Student: The target is a ribonuclease HI family protein from a Deltaproteobacteria bacterium: MIRRPPGQARRWDVTHPWVEVFLDGASRGNPGPAGLGVVFRQEDGPVLLTMKEYLGEVTNNVAEYRALLAALAEAARRGLKRLRIHTDSQLMQRQLVGVYRVRQPHLRRLHEEALRGLTFLEQYEILHVPRELNKEADGLANQAIEEHFRQ

The starting binder, a 78-residue minibinder, is: MRRRKTGINLFPHDGVLNAVLFTRDEDGEIESAITFPIRSRDVIESFLRLVASFEGIDPRFLERLRAELLRKYEEALR

The two are predicted to dock like this:
Amino acid sequence: MIRRPPGQARRWDVTHPWVEVFLDGASRGNPGPAGLGVVFRQEDGPVLLTMKEYLGEVTNNVAEYRALLAALAEAARRGLKRLRIHTDSQLMQRQLVGVYRVRQPHLRRLHEEALRGLTFLEQYEILHVPRELNKEADGLANQAIEEHFRQ
Amino acid sequence: MRRRKTGINLFPHDGVLNAVLFTRDEDGEIESAITFPIRSRDVIESFLRLVASFEGIDPRFLERLRAELLRKYEEALR
């Protein structure tokens, strides 16, 4: 588990709190039926909001980006300025911080949309977390798929 | 023996310079990355304060970084 340096993000940001975001995209096949799950959580506190959505048939990487885009749209609606974003996608993390190029055209469009949404924030942090620490978002993504096929 | 390392990446997108400070674990994987979309010169100083808060940062490196941030910020504006 990665830990923040003590007080660094909080020391120079006393007027705009951080919101924790956990997000996941799941697909049953690559491509296959897919869903997104998002959890907004107060820093060191309770869940503020959850989201889930069935995505149709897409690849897992597309589902991951769609989860991020959904989270960014909601953050914008709520005027959130600082997000700490947790993902189990190392690829997406590296692409969003400019370390990896996005080569596939479909992902490149989603990546550009995500960067545009992130640019409206004052600051954002992207953390890679193991799947075991992202269970709530993963559960929501899978629930969206299951609920779609139940009716 | 390995120590946690920091890295900095600067990249423009749609006229905004994104300044990234990231940490790597003992295996070299990126654990965390904090990004400042630099929309004004004030944000440059905020980013530099964050970088300066890490142990072992050479003050001469901070001055070089300030110069590079200013140059790239101006380039992103065109």

Where do they meet?

Tutor: The binder's third strand pairs with the target's strand around Y124 to H128, while its first two strands cover a helical surface including target V97, L115 and T119. Every structure and binding effect here comes from computation, with no experiment behind it.

Student: Binder F11 rests on target V97, G98 and L115; helix residue S53 makes no lasting contact. I only have budget for improvements. Does F11H with S53Y qualify?

Tutor: It doesn't; predicted binding drops sharply, and no reliable pose emerges. Polar histidine may suit that greasy patch poorly, though S53Y could contribute.

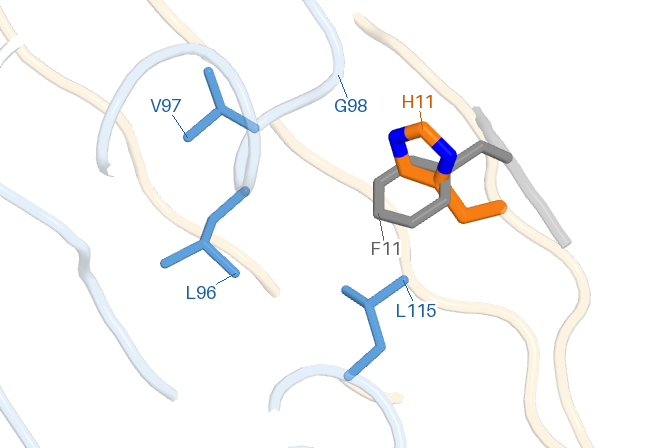
F11H beside target L96, V97, G98 and L115, with the old side chain gray, the new orange and the target blue. In every panel, a dashed line is a polar contact in that particular model; the description keeps to bonds found in a majority of the models.

Student: Binder V16 touches target T119, S32 hydrogen-bonds to E125, and T35 pairs with Y124. Briefly, how do V16M, S32A and T35H change binding?

Tutor: They erode it badly in the prediction, leaving the pose uncertain. Larger side chains may crowd the interface, and alanine cannot make serine's bond, but the causes are inseparable.

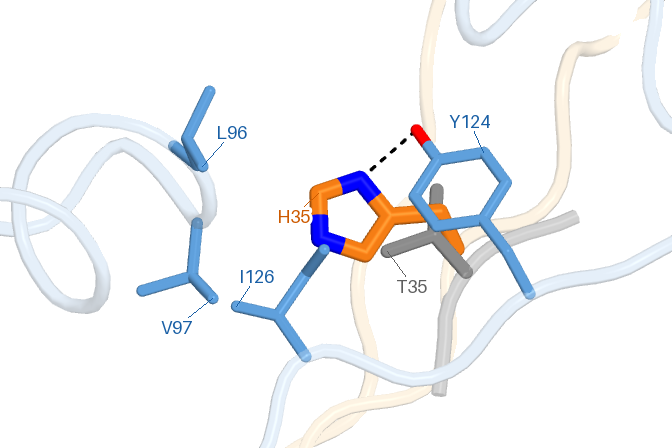
T35H beside target L96, V97, Y124 and I126.

Student: Binder E31 grazes the target around L127; L50 and S53 sit away from it. Tell me whether E31I, L50Y and S53G affect binding.

Tutor: They don't appear to in the model. I31 only brushes target L127 and the helix positions stay clear, so these side chains probably matter little.

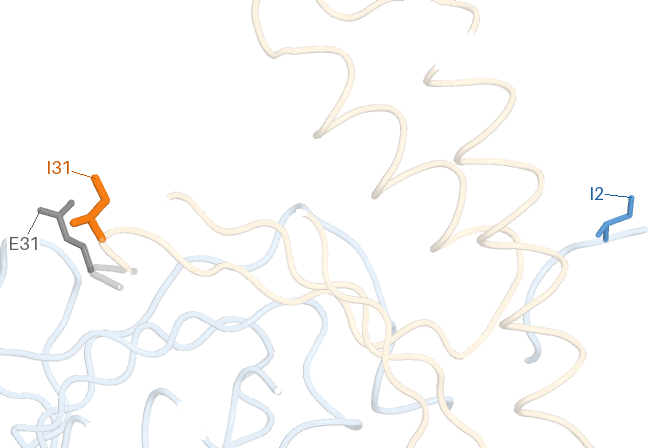
E31I with target I2.

Student: Binder T35 lies against target Y124 and bonds to its backbone; F61, in the second helix, has no stable contact. After T35V and F61E, how well does it bind?

Tutor: Probably better than before, by prediction, so this becomes the baseline. V35 keeps both contacts, E61 makes none, and binder H13 now hydrogen-bonds to target E112. Valine swaps a hydroxyl for a methyl, plausibly suiting a strand position against an aromatic ring, though F61E may share the credit.

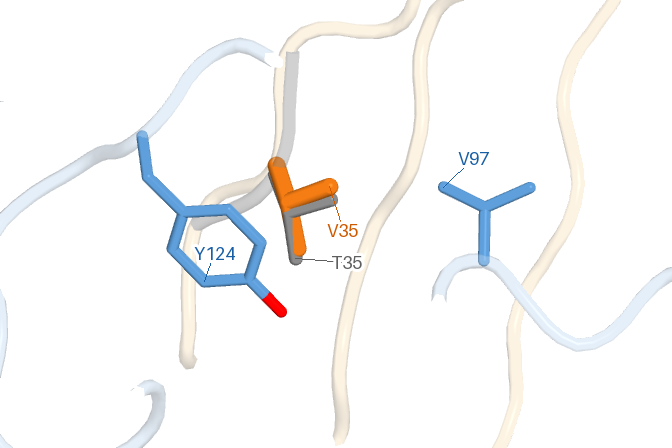
T35V beside target V97 and Y124.

Student: Binder H13 touches target E112 and L115, D14 sits near the like-charged E112, and loop residue R39 holds T119. If I drop H13F, D14E and R39K, do I miss a better binder?

Tutor: Yes, keep them; predicted binding improves, and all three join the baseline. F13 spreads across target E112, L115 and R116, E14 forms a salt bridge with R116, and K39 bonds to the backbone of T119 and L121. A larger nonpolar ring and a longer acid may both help, but neither is isolated.

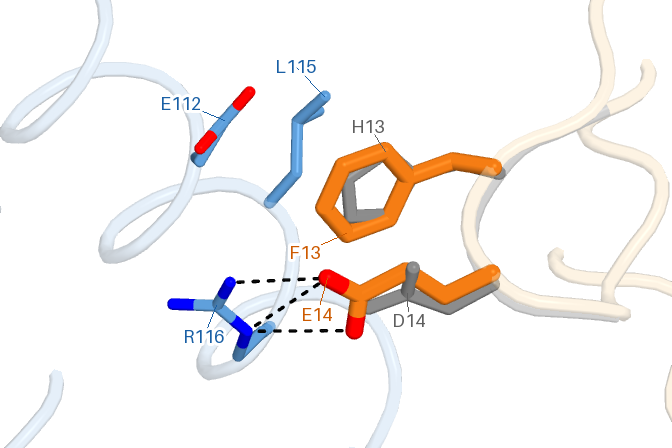
H13F and D14E beside target E112, L115 and R116.

Student: Binder F22, in the second strand, and helix residue R60 lack steady contacts. How does F22L with R60A stack up against the baseline?

Tutor: Roughly level, as computed. L22 just reaches target V97 and V99, and A60 touches nothing. Both seem peripheral.

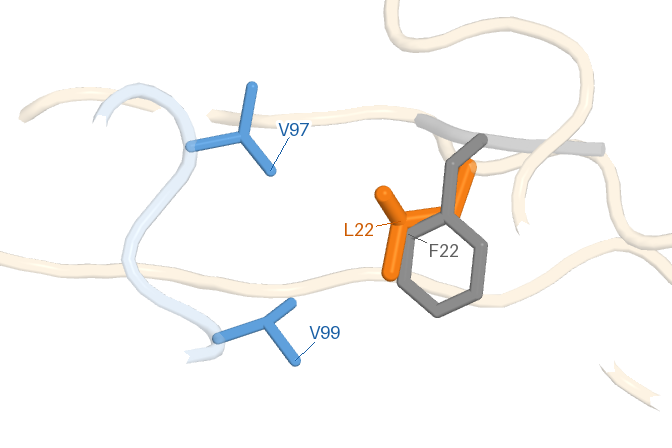
F22L beside target V97 and V99.

Student: Binder V16 leans on target T119, and E31's backbone bonds to Q93 and H128. Would V16P with E31A earn a place in my budget?

Tutor: No; predicted binding falls steeply. A31 keeps both bonds, while P16 nearly loses T119. Proline lacks a backbone NH and may distort the second strand, making it the likelier cause.

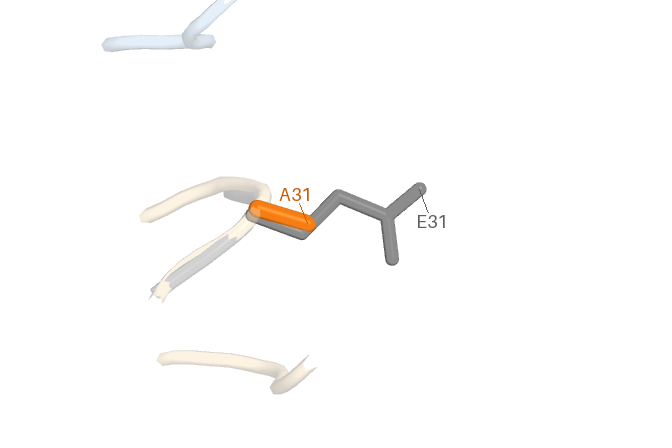
E31A, with the old binder overlaid on the new pose and no target residue near enough to draw.

Student: Binder F13 covers target E112, L115 and R116, I30 touches Q93 and V99, and I34 meets E125. What do F13Y, I30L and I34V do?

Tutor: They greatly weaken modelled binding. Y13 hydrogen-bonds to target R116 and E112's backbone, L30 trades V99 for R94, and V34 stays on E125. The new bonds may not repay disturbed packing, though no single replacement can be blamed.

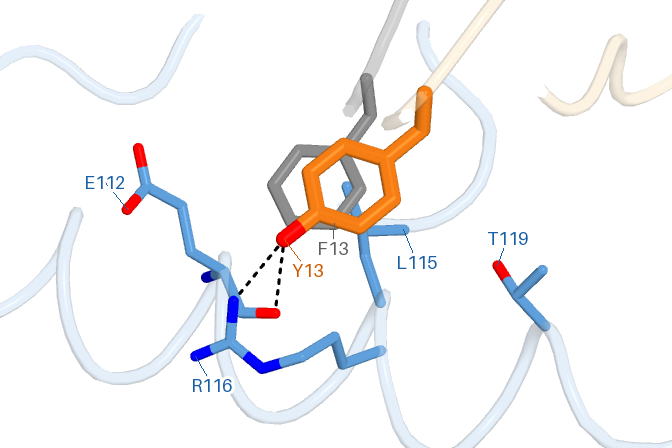
F13Y beside target E112, L115, R116 and T119.

Student: Binder V16 sits on target T119, and F36 on Q123. Do V16I and F36V affect binding?

Tutor: Apparently not, in the prediction. Both keep their partners. Isoleucine preserves valine's strand-friendly branching, and position 36 seems not to need a ring.

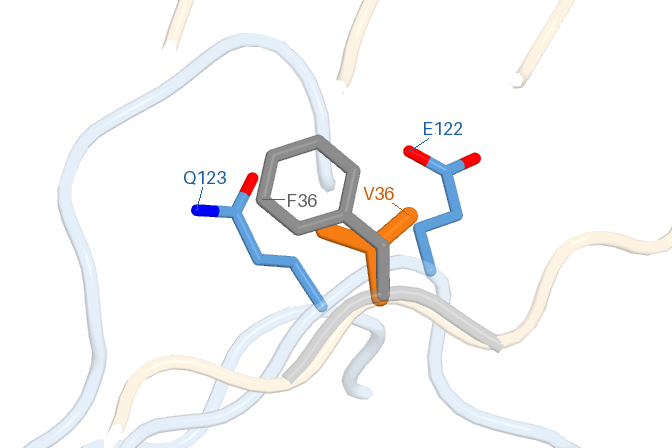
F36V beside target E122 and Q123.

Student: Binder N9 bonds to the backbone of target V97 and G98, F11 covers those and L115, and E31 bonds to Q93 and H128. How well does it bind after N9Y, F11Y and E31I?

Tutor: Less well than before, the model suggests. Both tyrosines reach target G98, but positions 9, 11 and 20 all lose V97, and I31 loses Q93. E31I was tolerated earlier, so I suspect the tyrosines fit poorly around V97.

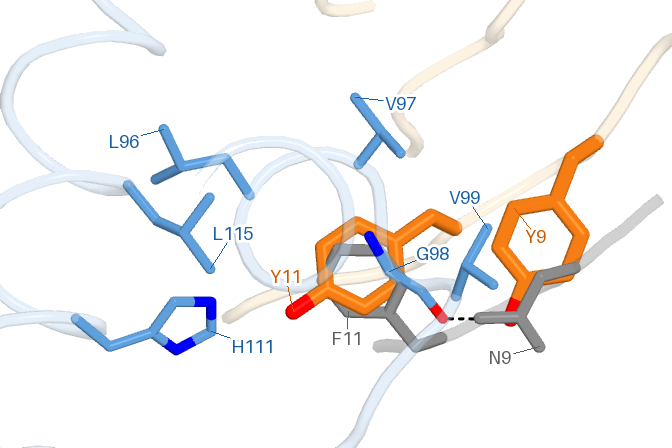
F11Y and N9Y beside target V97, G98, V99 and L115.

Student: Binder N18 skims target Y124, and L77, near the chain's end, makes no contact. Would dropping N18L with L77Q cost me a better binder?

Tutor: No, it is predicted to bind about the same. L18 only grazes target L115, T119 and Y124, while binder F11 loses L115, so the added nonpolar surface seems to buy little.

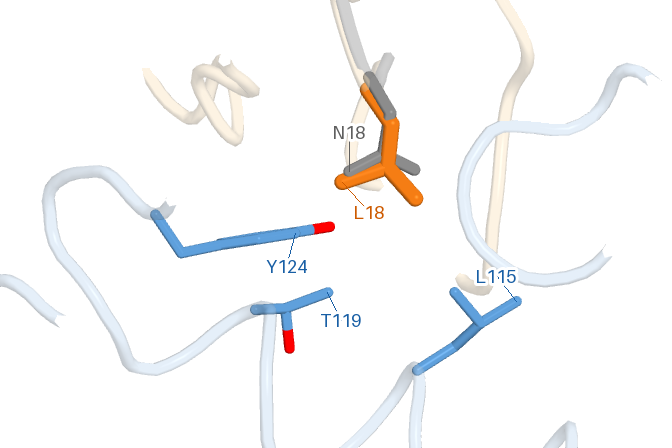
N18L beside target L115, T119 and Y124.

Student: Binder E29 forms a salt bridge with target R94, E31 bonds through its backbone, and F36 touches Q123. How do E29S, E31A and F36Y compare with the baseline?

Tutor: About even in predicted binding. S29 gives up the bridge, A31 keeps target H128, and Y36 keeps Q123. That loop salt bridge looks dispensable, and alanine's tolerance here points again to proline for the earlier drop.

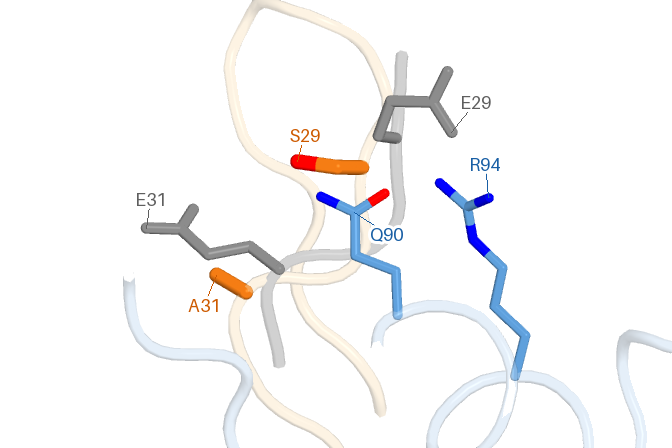
E31A and E29S with target Q90 and R94.

Student: Neither binder R4, in the opening loop, nor F22 holds the target. Does R4G with F22L make my budget?

Tutor: It doesn't; computed binding is flat. G4 stays clear, and L22 again skims target V97 and V99, probably too lightly to matter.

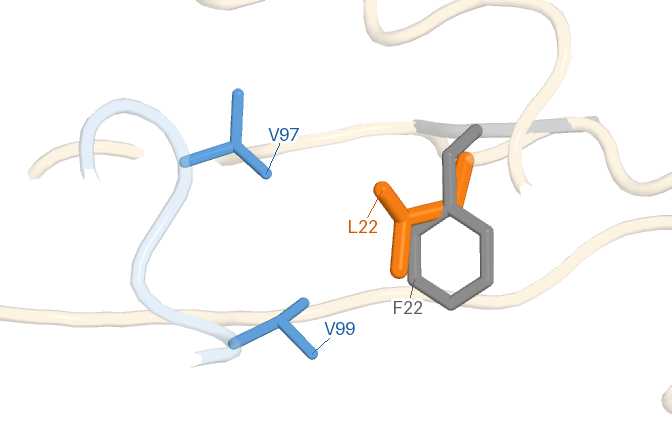
F22L beside target V97 and V99, with the old binder overlaid on the new pose.

Student: Binder F36 meets target Q123, while L50 has no regular partner. How do F36V and L50V change binding?

Tutor: They leave predicted binding as is. V36 retains Q123, which binder I34 now also touches and V50 brushes. The neighbours may make up for the smaller side chain.

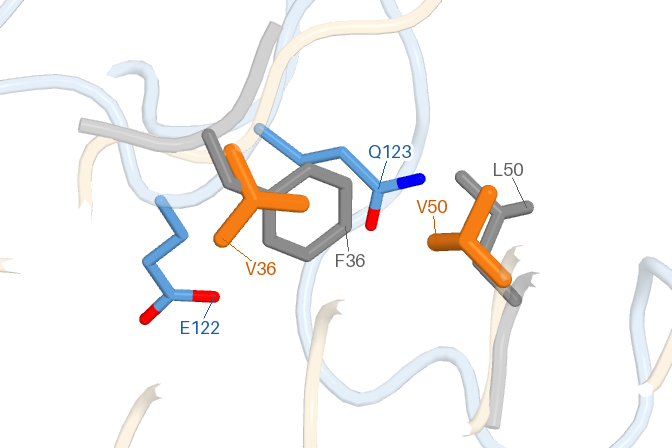
F36V and L50V with target E122 and Q123, the old binder overlaid on the new pose.

Student: Binder L50 and A52, in the first helix, have no lasting contacts. Tell me whether L50V with A52D matters.

Tutor: It doesn't seem to, as modelled. V50 reaches target W12 and D52 touches nothing, suggesting this helix adds little directly.

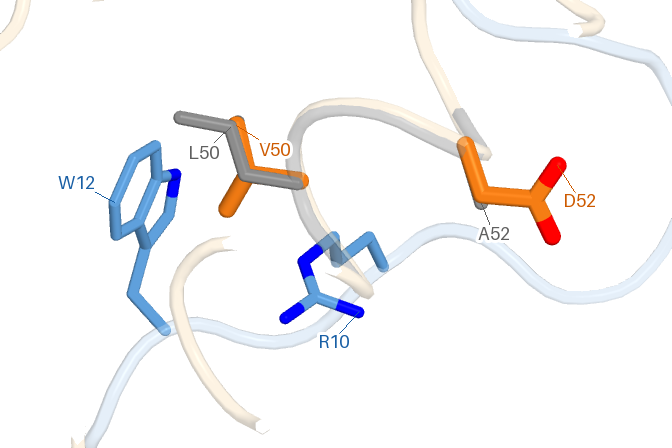
L50V and A52D with target R10 and W12, the old binder overlaid on the new pose.

Student: Binder F11 covers the target's V97 patch, E14 pairs with R116, and F36 touches Q123. How well does it bind after F11A, E14D and F36A?

Tutor: Far less well, by prediction, with no dependable pose. Losing the ring at 11 is my main suspect, since every variant altering it declines, though the shorter acid and A36 may contribute.

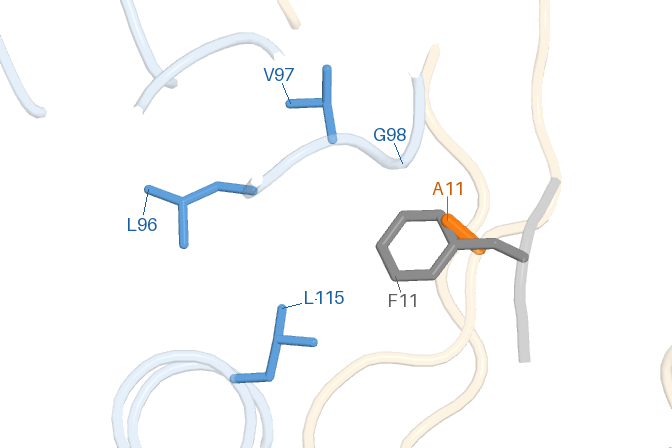
F11A beside target L96, V97, G98 and L115, with the variant overlaid on the earlier pose.

Student: Binder F13 lies across the target helix at L115, E31 bonds to Q93 and H128, and S32 to E125. Would I miss a better binder by dropping F13G, E31D and S32K?

Tutor: No, drop them; predicted binding declines heavily. G13 loses contact, D31 loses target H128, and K32 leaves E125 for L127 despite their opposite charges. Helix packing and strand pairing both suffer, and either could explain it.

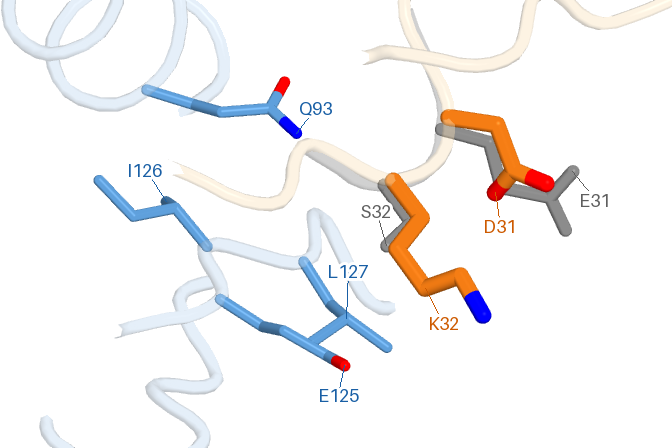
E31D and S32K beside target Q93, E125, I126 and L127.

Student: Which design is best overall?

Tutor: The baseline carrying H13F, D14E, T35V, R39K and F61E, predicted to bind far better than the start, with a confident interface: MRRRKTGINLFPFEGVLNAVLFTRDEDGEIESAIVFPIKSRDVIESFLRLVASFEGIDPRELERLRAELLRKYEEALR

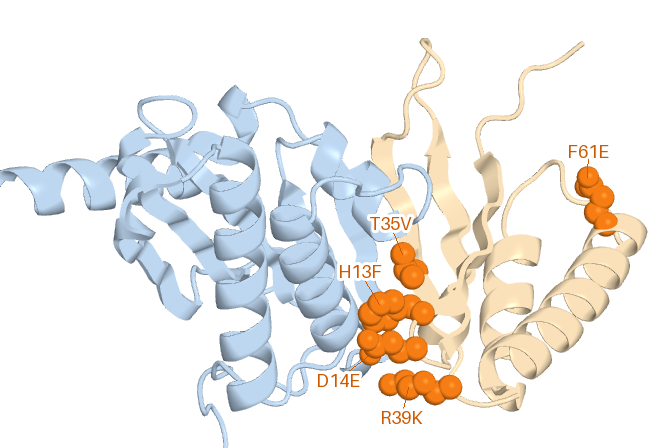
The final complex, with the target pale blue, the binder pale orange and the replaced side chains as orange spheres.

Student: So what does this target want?

Tutor: The predictions favor a binder strand whose backbone at 31, 33 and 35 pairs with target H128, I126 and Y124, with valine at 35 and serine at 32 facing E125. They favor phenylalanines at 11 and 13 over target V97, L115 and R116, glutamate at 14 reaching R116, valine or isoleucine at 16 on T119, and asparagine at 9 and lysine at 39 bonding to target backbone.

Binder side chains 22, 29, 36 and 50 tolerate some variety. Avoid polar rings or tiny residues at 11 and 13, and proline at 16, remembering that these lessons come from replacements made in combination.